Researcher: The target is Sm protein F from Metakinetoplastina: MDANVPAAFLASLVGNTVHVKSKWGPVYVGTLVSCDPYMNLQLRDAVEKAKQETELGDMLLRNNNVLYIREVPKE

The starting binder is a nanobody, numbered sequentially along its chain: EVQLVESGGRLVRTGGSLRLSCAASGYTVSTANNGWFRQAPGKEREVVAAIIRVGGTTWYADSVKGRFTISRDNAKNTVYLQMNSLKPEDTAVYYCARILALDPNGGFVIEYAYWGQGTQVTVSS

A model of the two together, with the target as the first chain:
Amino acid sequence: MDANVPAAFLASLVGNTVHVKSKWGPVYVGTLVSCDPYMNLQLRDAVEKAKQETELGDMLLRNNNVLYIREVPKE
Amino acid sequence: EVQLVESGGRLVRTGGSLRLSCAASGYTVSTANNGWFRQAPGKEREVVAAIIRVGGTTWYADSVKGRFTISRDNAKNTVYLQMNSLKPEDTAVYYCARILALDPNGGFVIEYAYWGQGTQVTVSS
Repeated sequence: MDANVPAAFLASLVGNTVHVKSKWGPVYVGTLVSCDPYMNLQLRDAVEKAKQETELGDMLLRNNNVLYIREVPKE
Repeated sequence: EVQLVESGGRLVRTGGSLRLSCAASGYTVSTANNGWFRQAPGKEREVVAAIIRVGGTTWYADSVKGRFTISRDNAKNTVYLQMNSLKPEDTAVYYCARILALDPNGGFVIEYAYWGQGTQVTVSS
């Protein structure tokens, strides 16, 4: 996959609510604050969705732990 | 609901040109990440081109770069794929998609995309 498409796609999601699926199972739901050149993700108001929902606040997700990031259409 | 309707696929000769259209409803194309994919007989569906909502940045698979152009017409809520210098290898069903998800290491995640019904493009020698 062309490297510039991932960066542009991620940049387009900044400021929006996203679902980030980790490779370890949990989904993190929060507002995407930033992404760095290595595609690490900073979320705010993050909630971990696993067996229980855990409020995490601000968090950083390392690219190598991310299975995918998904936008959630507002409806 | 989101609906995508492709049109414009037909038989063309090698070296020919063709423009595909994708009429979208249920969302505004200018606020979404849109793409064109294709699936040749017996092969996996592959991404051909994408247009990113912010700034309209475009991406193309290496196999079509320089020959295909993705664009959109926001007034018509329509996405286009202009295909030039067509080759028999471009023969496939072409699908328009609204792309929602990215694997930062593996590309677009097609399981969350909204898809059209597809339009057949056949390139003869």

Modeller: Every structure and outcome here comes from computation, and none from measurement.

Researcher: The first design changes the binder's aspartate 103 to tyrosine in CDR3, where the aspartate only grazes target Leu67 and Tyr68. Does that improve predicted binding?

Modeller: No, it is neither better nor worse, so the starting design remains the incumbent. The tyrosine brushes the same residues and target Met39. Elsewhere the binder gains some packing, but its Asn105 loses a hydrogen bond to target Asn63. The ring seems to find little to hold.

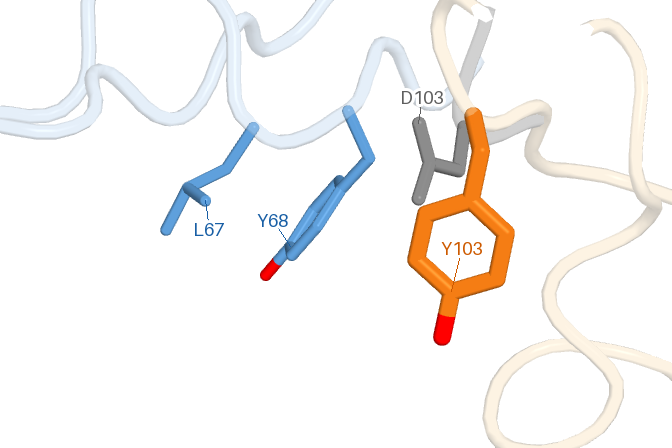
Aspartate 103 to tyrosine beside target Leu67 and Tyr68, with the old side chain gray, the new one orange and target residues blue. Only one of the repeated predictions is pictured each time, with dashes for its possible hydrogen bonds; some don't hold up in repeat predictions, and the text doesn't count them.

Researcher: Take asparagine 33 to methionine in CDR1, with leucine 102 to serine and phenylalanine 108 to glycine in CDR3. Asn33 touches target Phe9 and hydrogen-bonds to Ser12. Leu102 rests against target Pro6, Phe9 and Leu10 and pairs backbones with Ile69, while Phe108 covers target Val5. Is this predicted to be a better binder?

Modeller: No, a far poorer one, with no reliable placement on the target. Removing two large hydrophobic side chains probably uncovers the target's nonpolar helix face, though no single mutation can be blamed.

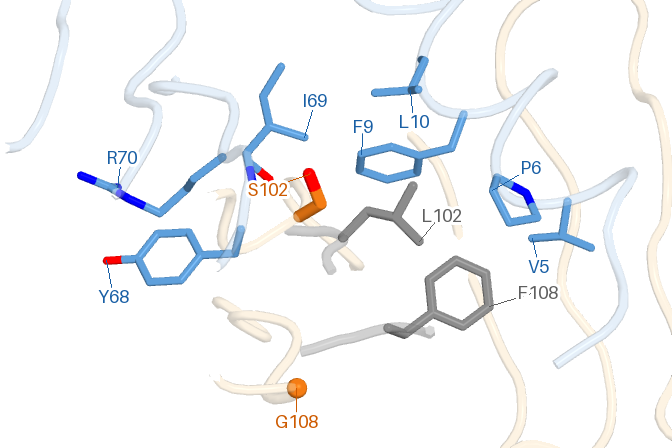
Leucine 102 to serine and phenylalanine 108 to glycine, overlaid on the earlier pose near target Val5, Pro6, Phe9 and Leu10.

Researcher: What about isoleucine 52 to leucine and tryptophan 59 to glutamate in CDR2, plus alanine 101 to leucine in CDR3? The original residues contact target Ala8, Val5 and Arg70, respectively. Is predicted binding preserved?

Modeller: No, it is greatly reduced, and the pose is too uncertain to read contacts from. Glutamate may suit the nonpolar target Val5 poorly, or Leu101 may crowd the binder's loop, but these effects are not separated.

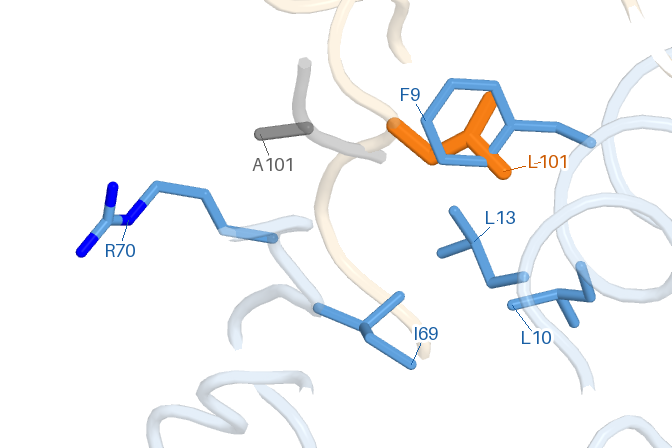
Alanine 101 to leucine, overlaid on the earlier pose near target Phe9, Leu10, Leu13, Ile69 and Arg70.

Researcher: In CDR3, Tyr112 hydrogen-bonds to target Tyr68 and lies against both it and Arg70. Is tyrosine 112 to isoleucine a predicted improvement?

Modeller: No, a large regression, with no dependable pose. Isoleucine is hydrophobic but has neither a flat ring nor a hydroxyl, so this site appears to need one or both.

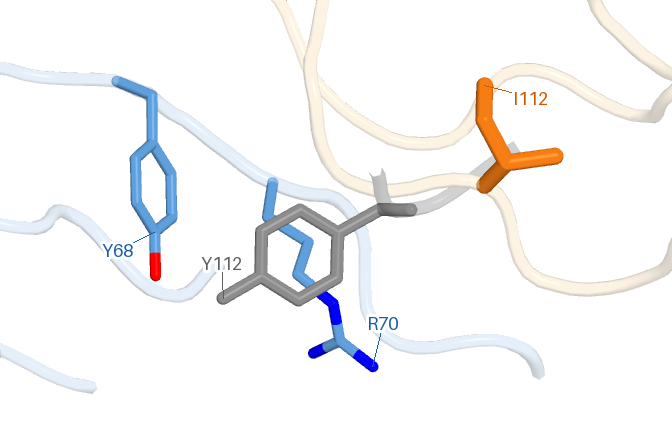
Tyrosine 112 to isoleucine beside target Tyr68 and Arg70.

Researcher: Consider proline 104 to serine and isoleucine 110 to leucine, both in CDR3. Pro104 sits against target Met39, Asn63 and Val66, while Ile110 has no consistent contact. Is this expected to bind better than the incumbent?

Modeller: Yes, it is the better binder in the predictions and becomes the incumbent. Ser104 pairs backbones with target Leu67 and hydrogen-bonds to Asn63 and the backbone of Val66. Binder Leu102 adds contact with target Met39, Asn105 loses its bond to target Asn63, and Leu110 stays off the interface. Serine has the backbone NH that proline lacks, a plausible source of the gain, although the mutations come together.

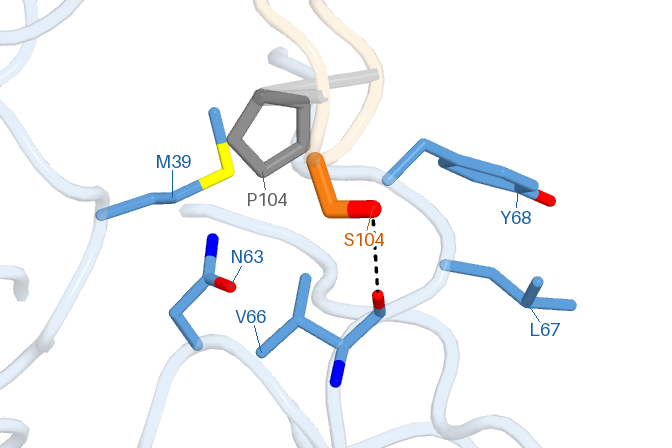
Proline 104 to serine among target Met39, Asn63, Val66, Leu67 and Tyr68.

Researcher: On that design come asparagine 34 to threonine in CDR1, valine 54 to glutamine in CDR2 and aspartate 103 to glycine. Asn34 has no regular partner, Val54 leans on target Ser12, and Asp103 skims target Met39, Leu67 and Tyr68. Is modelled binding preserved?

Modeller: Preserved and improved, so all three carry forward. Thr34 makes no steady contact, and Gln54 and Gly103 touch only lightly. Binder Val109 now meets target Tyr68, while Ser104 gives up its bond to target Asn63. Glycine might let the loop settle differently, but the contacts do not show which mutation helps.

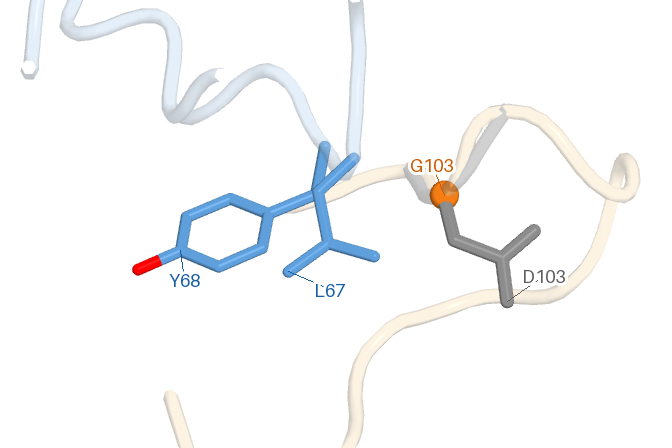
Aspartate 103 to glycine beside target Leu67 and Tyr68.

Researcher: Next are glutamine 54 to asparagine, tryptophan 59 to lysine and glycine 103 to isoleucine. Gln54 and Gly103 have only those light contacts, whereas Trp59 now lies against target Asp2 and Val5 and hydrogen-bonds to Asp2. Does predicted binding improve?

Modeller: No, it regresses sharply. Lys59 keeps target Val5 but loses Asp2, despite their opposite charges. Asn54 has no steady contact, and Ile103 remains peripheral. Losing the broad indole surface may be costly, as may stiffening the loop with isoleucine.

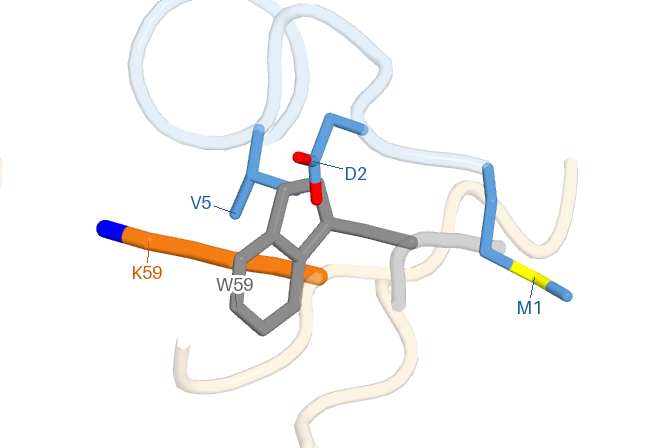
Tryptophan 59 to lysine near target Met1, Asp2 and Val5.

Researcher: Now leucine 102 to lysine, with glycine 103 to serine. Beside the lightly engaged glycine, Leu102 contacts target Pro6, Phe9, Leu10 and Met39 and the backbone of Ile69. Is this a better binder by prediction?

Modeller: No, a much poorer one. The pose shifts, and Lys102 merely brushes target Met39, Leu67 and Tyr68. Ser103 bonds to the target backbone at Val66 and Leu67, but backbone pairing with Ile69 and Glu71 disappears. The likeliest cause is that a charged side chain cannot comfortably occupy leucine's hydrophobic site.

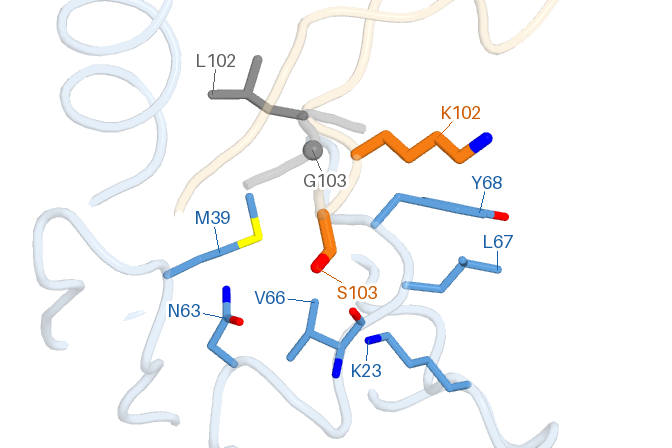
Leucine 102 to lysine and glycine 103 to serine near target Met39, Val66, Leu67 and Tyr68, with the old binder overlaid on the new pose.

Researcher: Another CDR3 design combines arginine 98 to lysine, leucine 100 to phenylalanine and serine 104 to glycine. Arg98 touches target Pro73. Leu100 contacts target Glu71 and Pro73, pairing backbones with Glu71, and Ser104 bonds to the target backbone at Val66 and Leu67. Is predicted binding preserved?

Modeller: No, it is reduced. Phe100 and Gly104 keep their backbone pairing, and Gly104 adds a bond to target Asn63. However, packing against target Glu71 and Pro73 goes, as do the bond to Val66 and binder Val109's contact with target Tyr68. Backbone pairing apparently cannot make up for those losses.

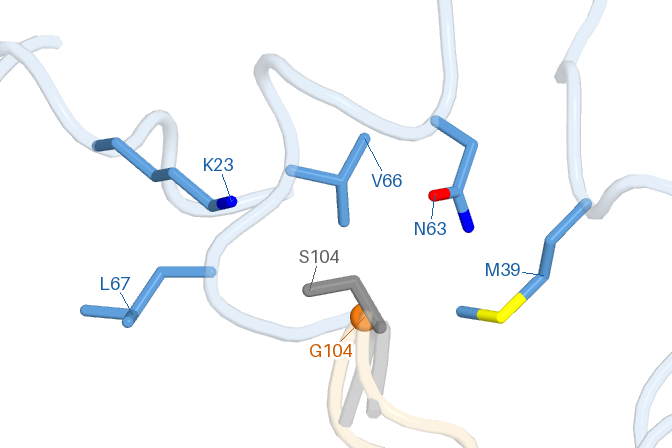
Serine 104 to glycine near target Asn63, Val66 and Leu67.

Researcher: With Ala101 against target Arg70, and Ser104 bonded to target Val66 and Leu67, does alanine 101 to glycine plus serine 104 to proline improve computed binding?

Modeller: No, it is a large regression. Gly101 only grazes target Phe9, Ile69 and Arg70, and Pro104 touches target Leu67 without the hydrogen bonds. Both mutations plausibly loosen the loop's hold on the target strand.

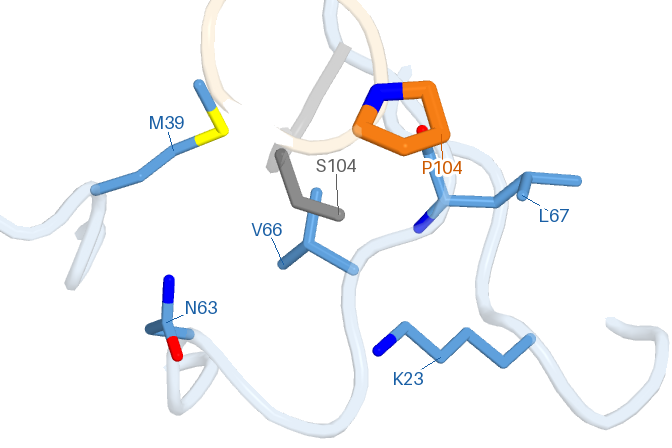
Serine 104 to proline near target Met39, Asn63, Val66 and Leu67.

Researcher: In CDR2, Arg53 rests on target Ser12, bonds to its backbone and forms a salt bridge with Glu71. Does arginine 53 to tyrosine give a better predicted binder?

Modeller: No, a far poorer one. Tyrosine keeps the contacts with target Ser12, and binder Gln54 adds a bond there, but the salt bridge is gone. That points to the charge pairing with target Glu71 as important.

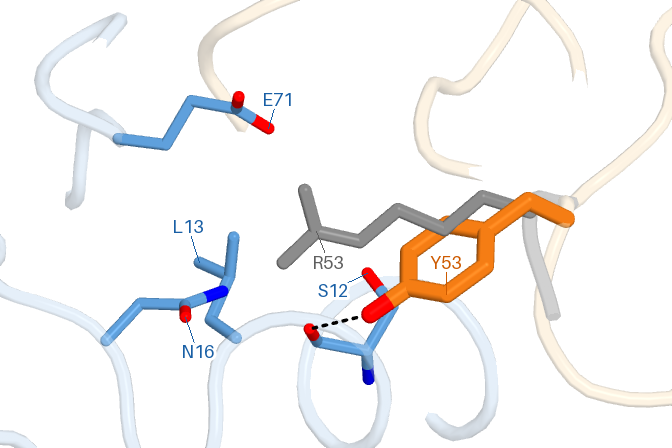
Arginine 53 to tyrosine near target Ser12, Leu13, Asn16 and Glu71.

Researcher: Gly107 in CDR3 has no lasting contact with the target. Is expected binding preserved with glycine 107 to arginine?

Modeller: Preserved and improved, making this the incumbent. Arg107 has no lasting contact either, so the contacts leave the gain unexplained.

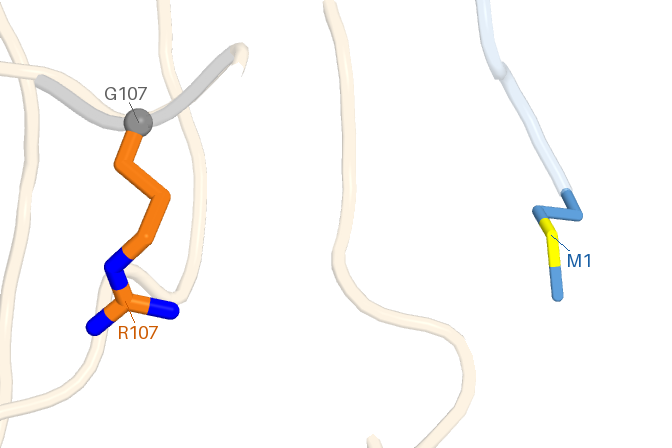
Glycine 107 to arginine, shown with target Met1.

Researcher: Then glycine 103 to isoleucine with phenylalanine 108 to leucine. Gly103 still skims the target, and Phe108 lies against target Val5 and Phe9. Is that a predicted improvement?

Modeller: No, a steep regression. Ile103 presses on target Tyr68, and Leu108 moves to target Pro6. Binder Glu111 gains a salt bridge to target Arg70, but target Tyr68 loses its bond to binder Tyr112 and its contact with Val109, and binder Arg98 leaves target Pro73. Isoleucine may displace useful neighbours, while leucine may cover the helix less well.

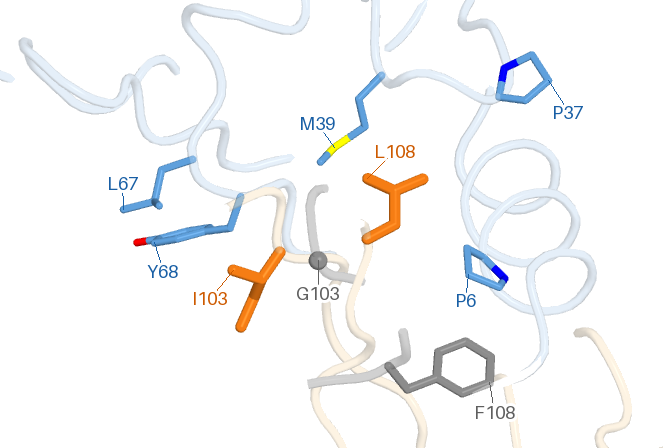
Phenylalanine 108 to leucine and glycine 103 to isoleucine near target Pro6, Met39 and Tyr68, with the old binder overlaid on the new pose.

Researcher: What of glycine 103 to alanine alone, at that glancing contact with target Met39, Leu67 and Tyr68? Is it predicted to bind better?

Modeller: No, they are on par, and the incumbent stays. Alanine touches the same residues lightly, although binder Ser104 loses a hydrogen bond to target Leu67. There seems to be room for a methyl group, but no reward for it.

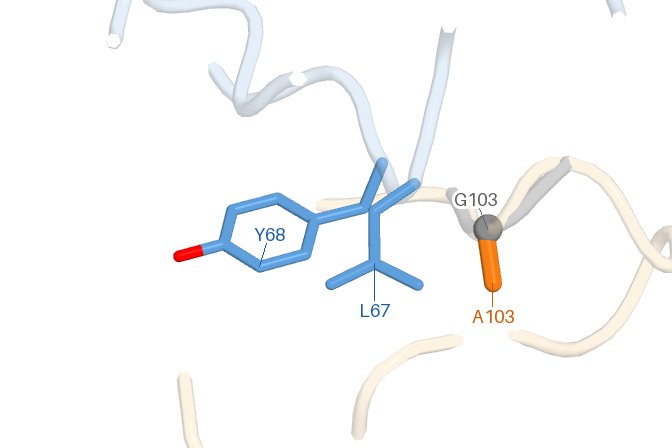
Glycine 103 to alanine beside target Leu67 and Tyr68.

Researcher: Phenylalanine 108 to tryptophan and valine 109 to isoleucine enlarge two CDR3 residues, the former on target Val5 and Phe9, the latter on target Tyr68. Is modelled binding preserved?

Modeller: No, it is greatly reduced. Both keep their partners, and Trp108 also reaches target Met1, but binder Asn33 loses its hydrogen bond to target Ser12. Extra bulk may disturb the fit, though the contacts hardly explain so large a drop.

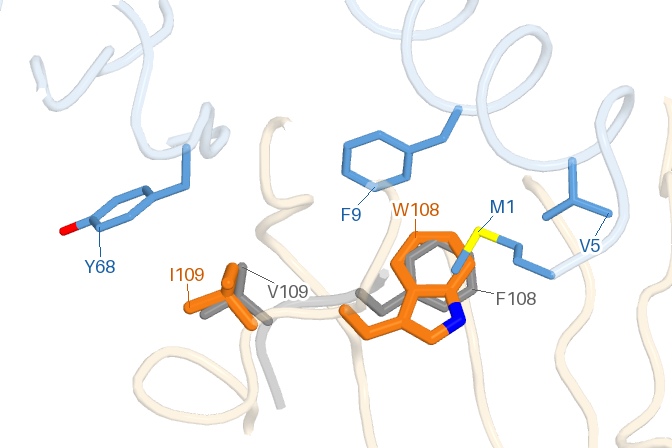
Phenylalanine 108 to tryptophan and valine 109 to isoleucine near target Met1, Val5, Phe9 and Tyr68.

Researcher: Glutamine 54 to valine, glycine 103 to aspartate and serine 104 to proline restore starting residues. Gln54 and Gly103 touch lightly, while Ser104 bonds to target Val66 and Leu67. Does predicted binding improve?

Modeller: No, it regresses. Val54 rests on target Ser12, Asp103 stays peripheral, and Pro104 contacts target Met39 and Val66 without hydrogen bonds. This again suggests that bonding to the strand matters, without isolating it.

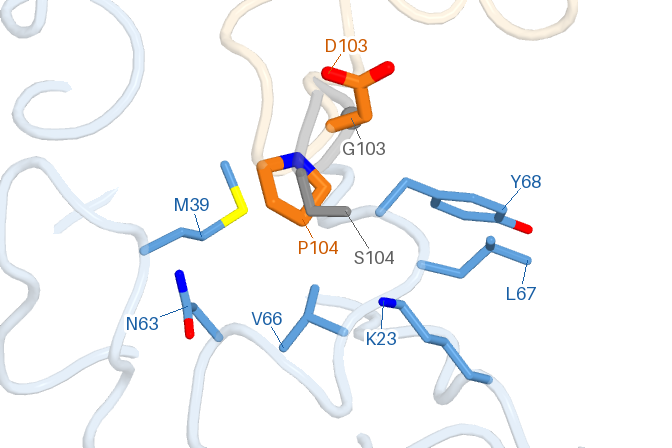
Serine 104 to proline and glycine 103 to aspartate near target Met39, Val66, Leu67 and Tyr68.

Researcher: Consider isoleucine 52 to methionine, leucine 100 to tryptophan and glycine 103 to tyrosine. Ile52 contacts target Ala8 and Phe9, Leu100 holds target Glu71 and Pro73, and Gly103 skims the surface. Is this a better predicted binder?

Modeller: No, a much poorer one. Met52 keeps only target Phe9, and Trp100 moves to target Arg70, losing the backbone pairing with Glu71. Tyr103 lies against target Leu67 and Tyr68, but binder Tyr112's hydrogen bond and Val109's packing there vanish. The large rings may push CDR3 out of alignment with the strand.

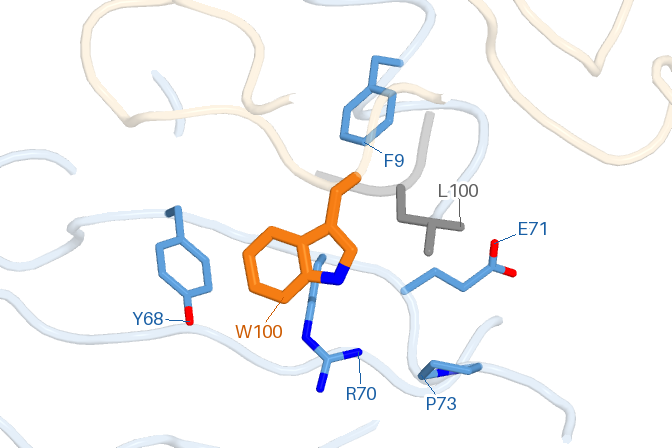
Leucine 100 to tryptophan near target Arg70, Glu71 and Pro73.

Researcher: Gly26 in CDR1 makes no regular target contact. Is predicted binding preserved with glycine 26 to alanine?

Modeller: Yes, essentially preserved, and the incumbent stays. Alanine makes none either, so the position probably lies too far away to matter.

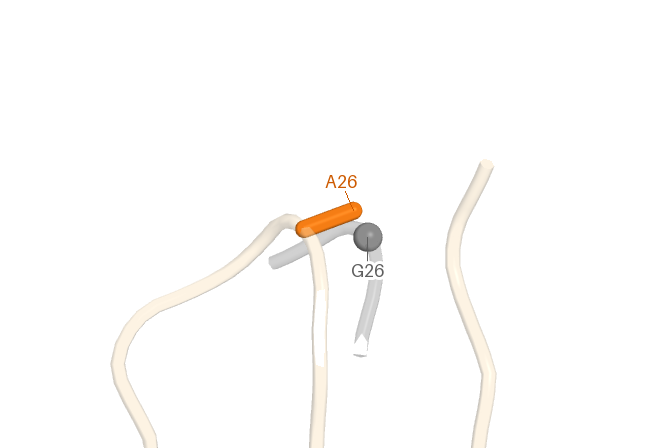
Glycine 26 to alanine, with no target residue close enough to draw.

Researcher: Which design is best overall?

Modeller: The one carrying asparagine 34 to threonine, valine 54 to glutamine, aspartate 103 to glycine, proline 104 to serine, glycine 107 to arginine and isoleucine 110 to leucine. Its interface is confidently modelled, and it is predicted to bind far better than the start.

Its sequence is: EVQLVESGGRLVRTGGSLRLSCAASGYTVSTANTGWFRQAPGKEREVVAAIIRQGGTTWYADSVKGRFTISRDNAKNTVYLQMNSLKPEDTAVYYCARILALGSNGRFVLEYAYWGQGTQVTVSS

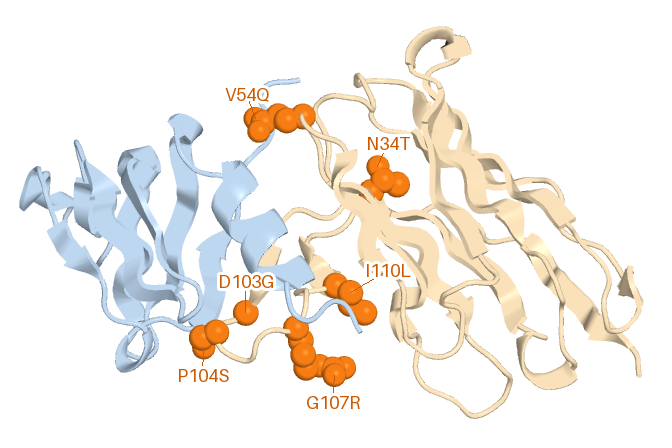
The whole final complex, with the target pale blue, the binder pale orange and side chains that differ from the start as orange spheres.

Researcher: What does this target want from a binder?

Modeller: The predictions favor a CDR3 that follows the target strand, with binder Leu100, Leu102 and Ser104 pairing backbones with target Glu71, Ile69 and Leu67. They also favor hydrophobic cover for the target helix around Val5 and Phe9, supplied by binder Ile52, Trp59, Leu102 and Phe108, with Asn33 bonding to target Ser12.

Single mutations give the clearest evidence: arginine at binder position 53 facing target Glu71, tyrosine at 112 against target Tyr68 and Arg70, and, for unclear reasons, arginine at 107. Glycine or alanine suits binder position 103. Bulk there is suspect but unproven, since tyrosine alone is neutral in the starting design.

The predictions disfavor polar or charged residues at 102, charged ones at 59, proline at 104, large rings at 100 and resizing Phe108, although each of those lessons rests on combined mutations.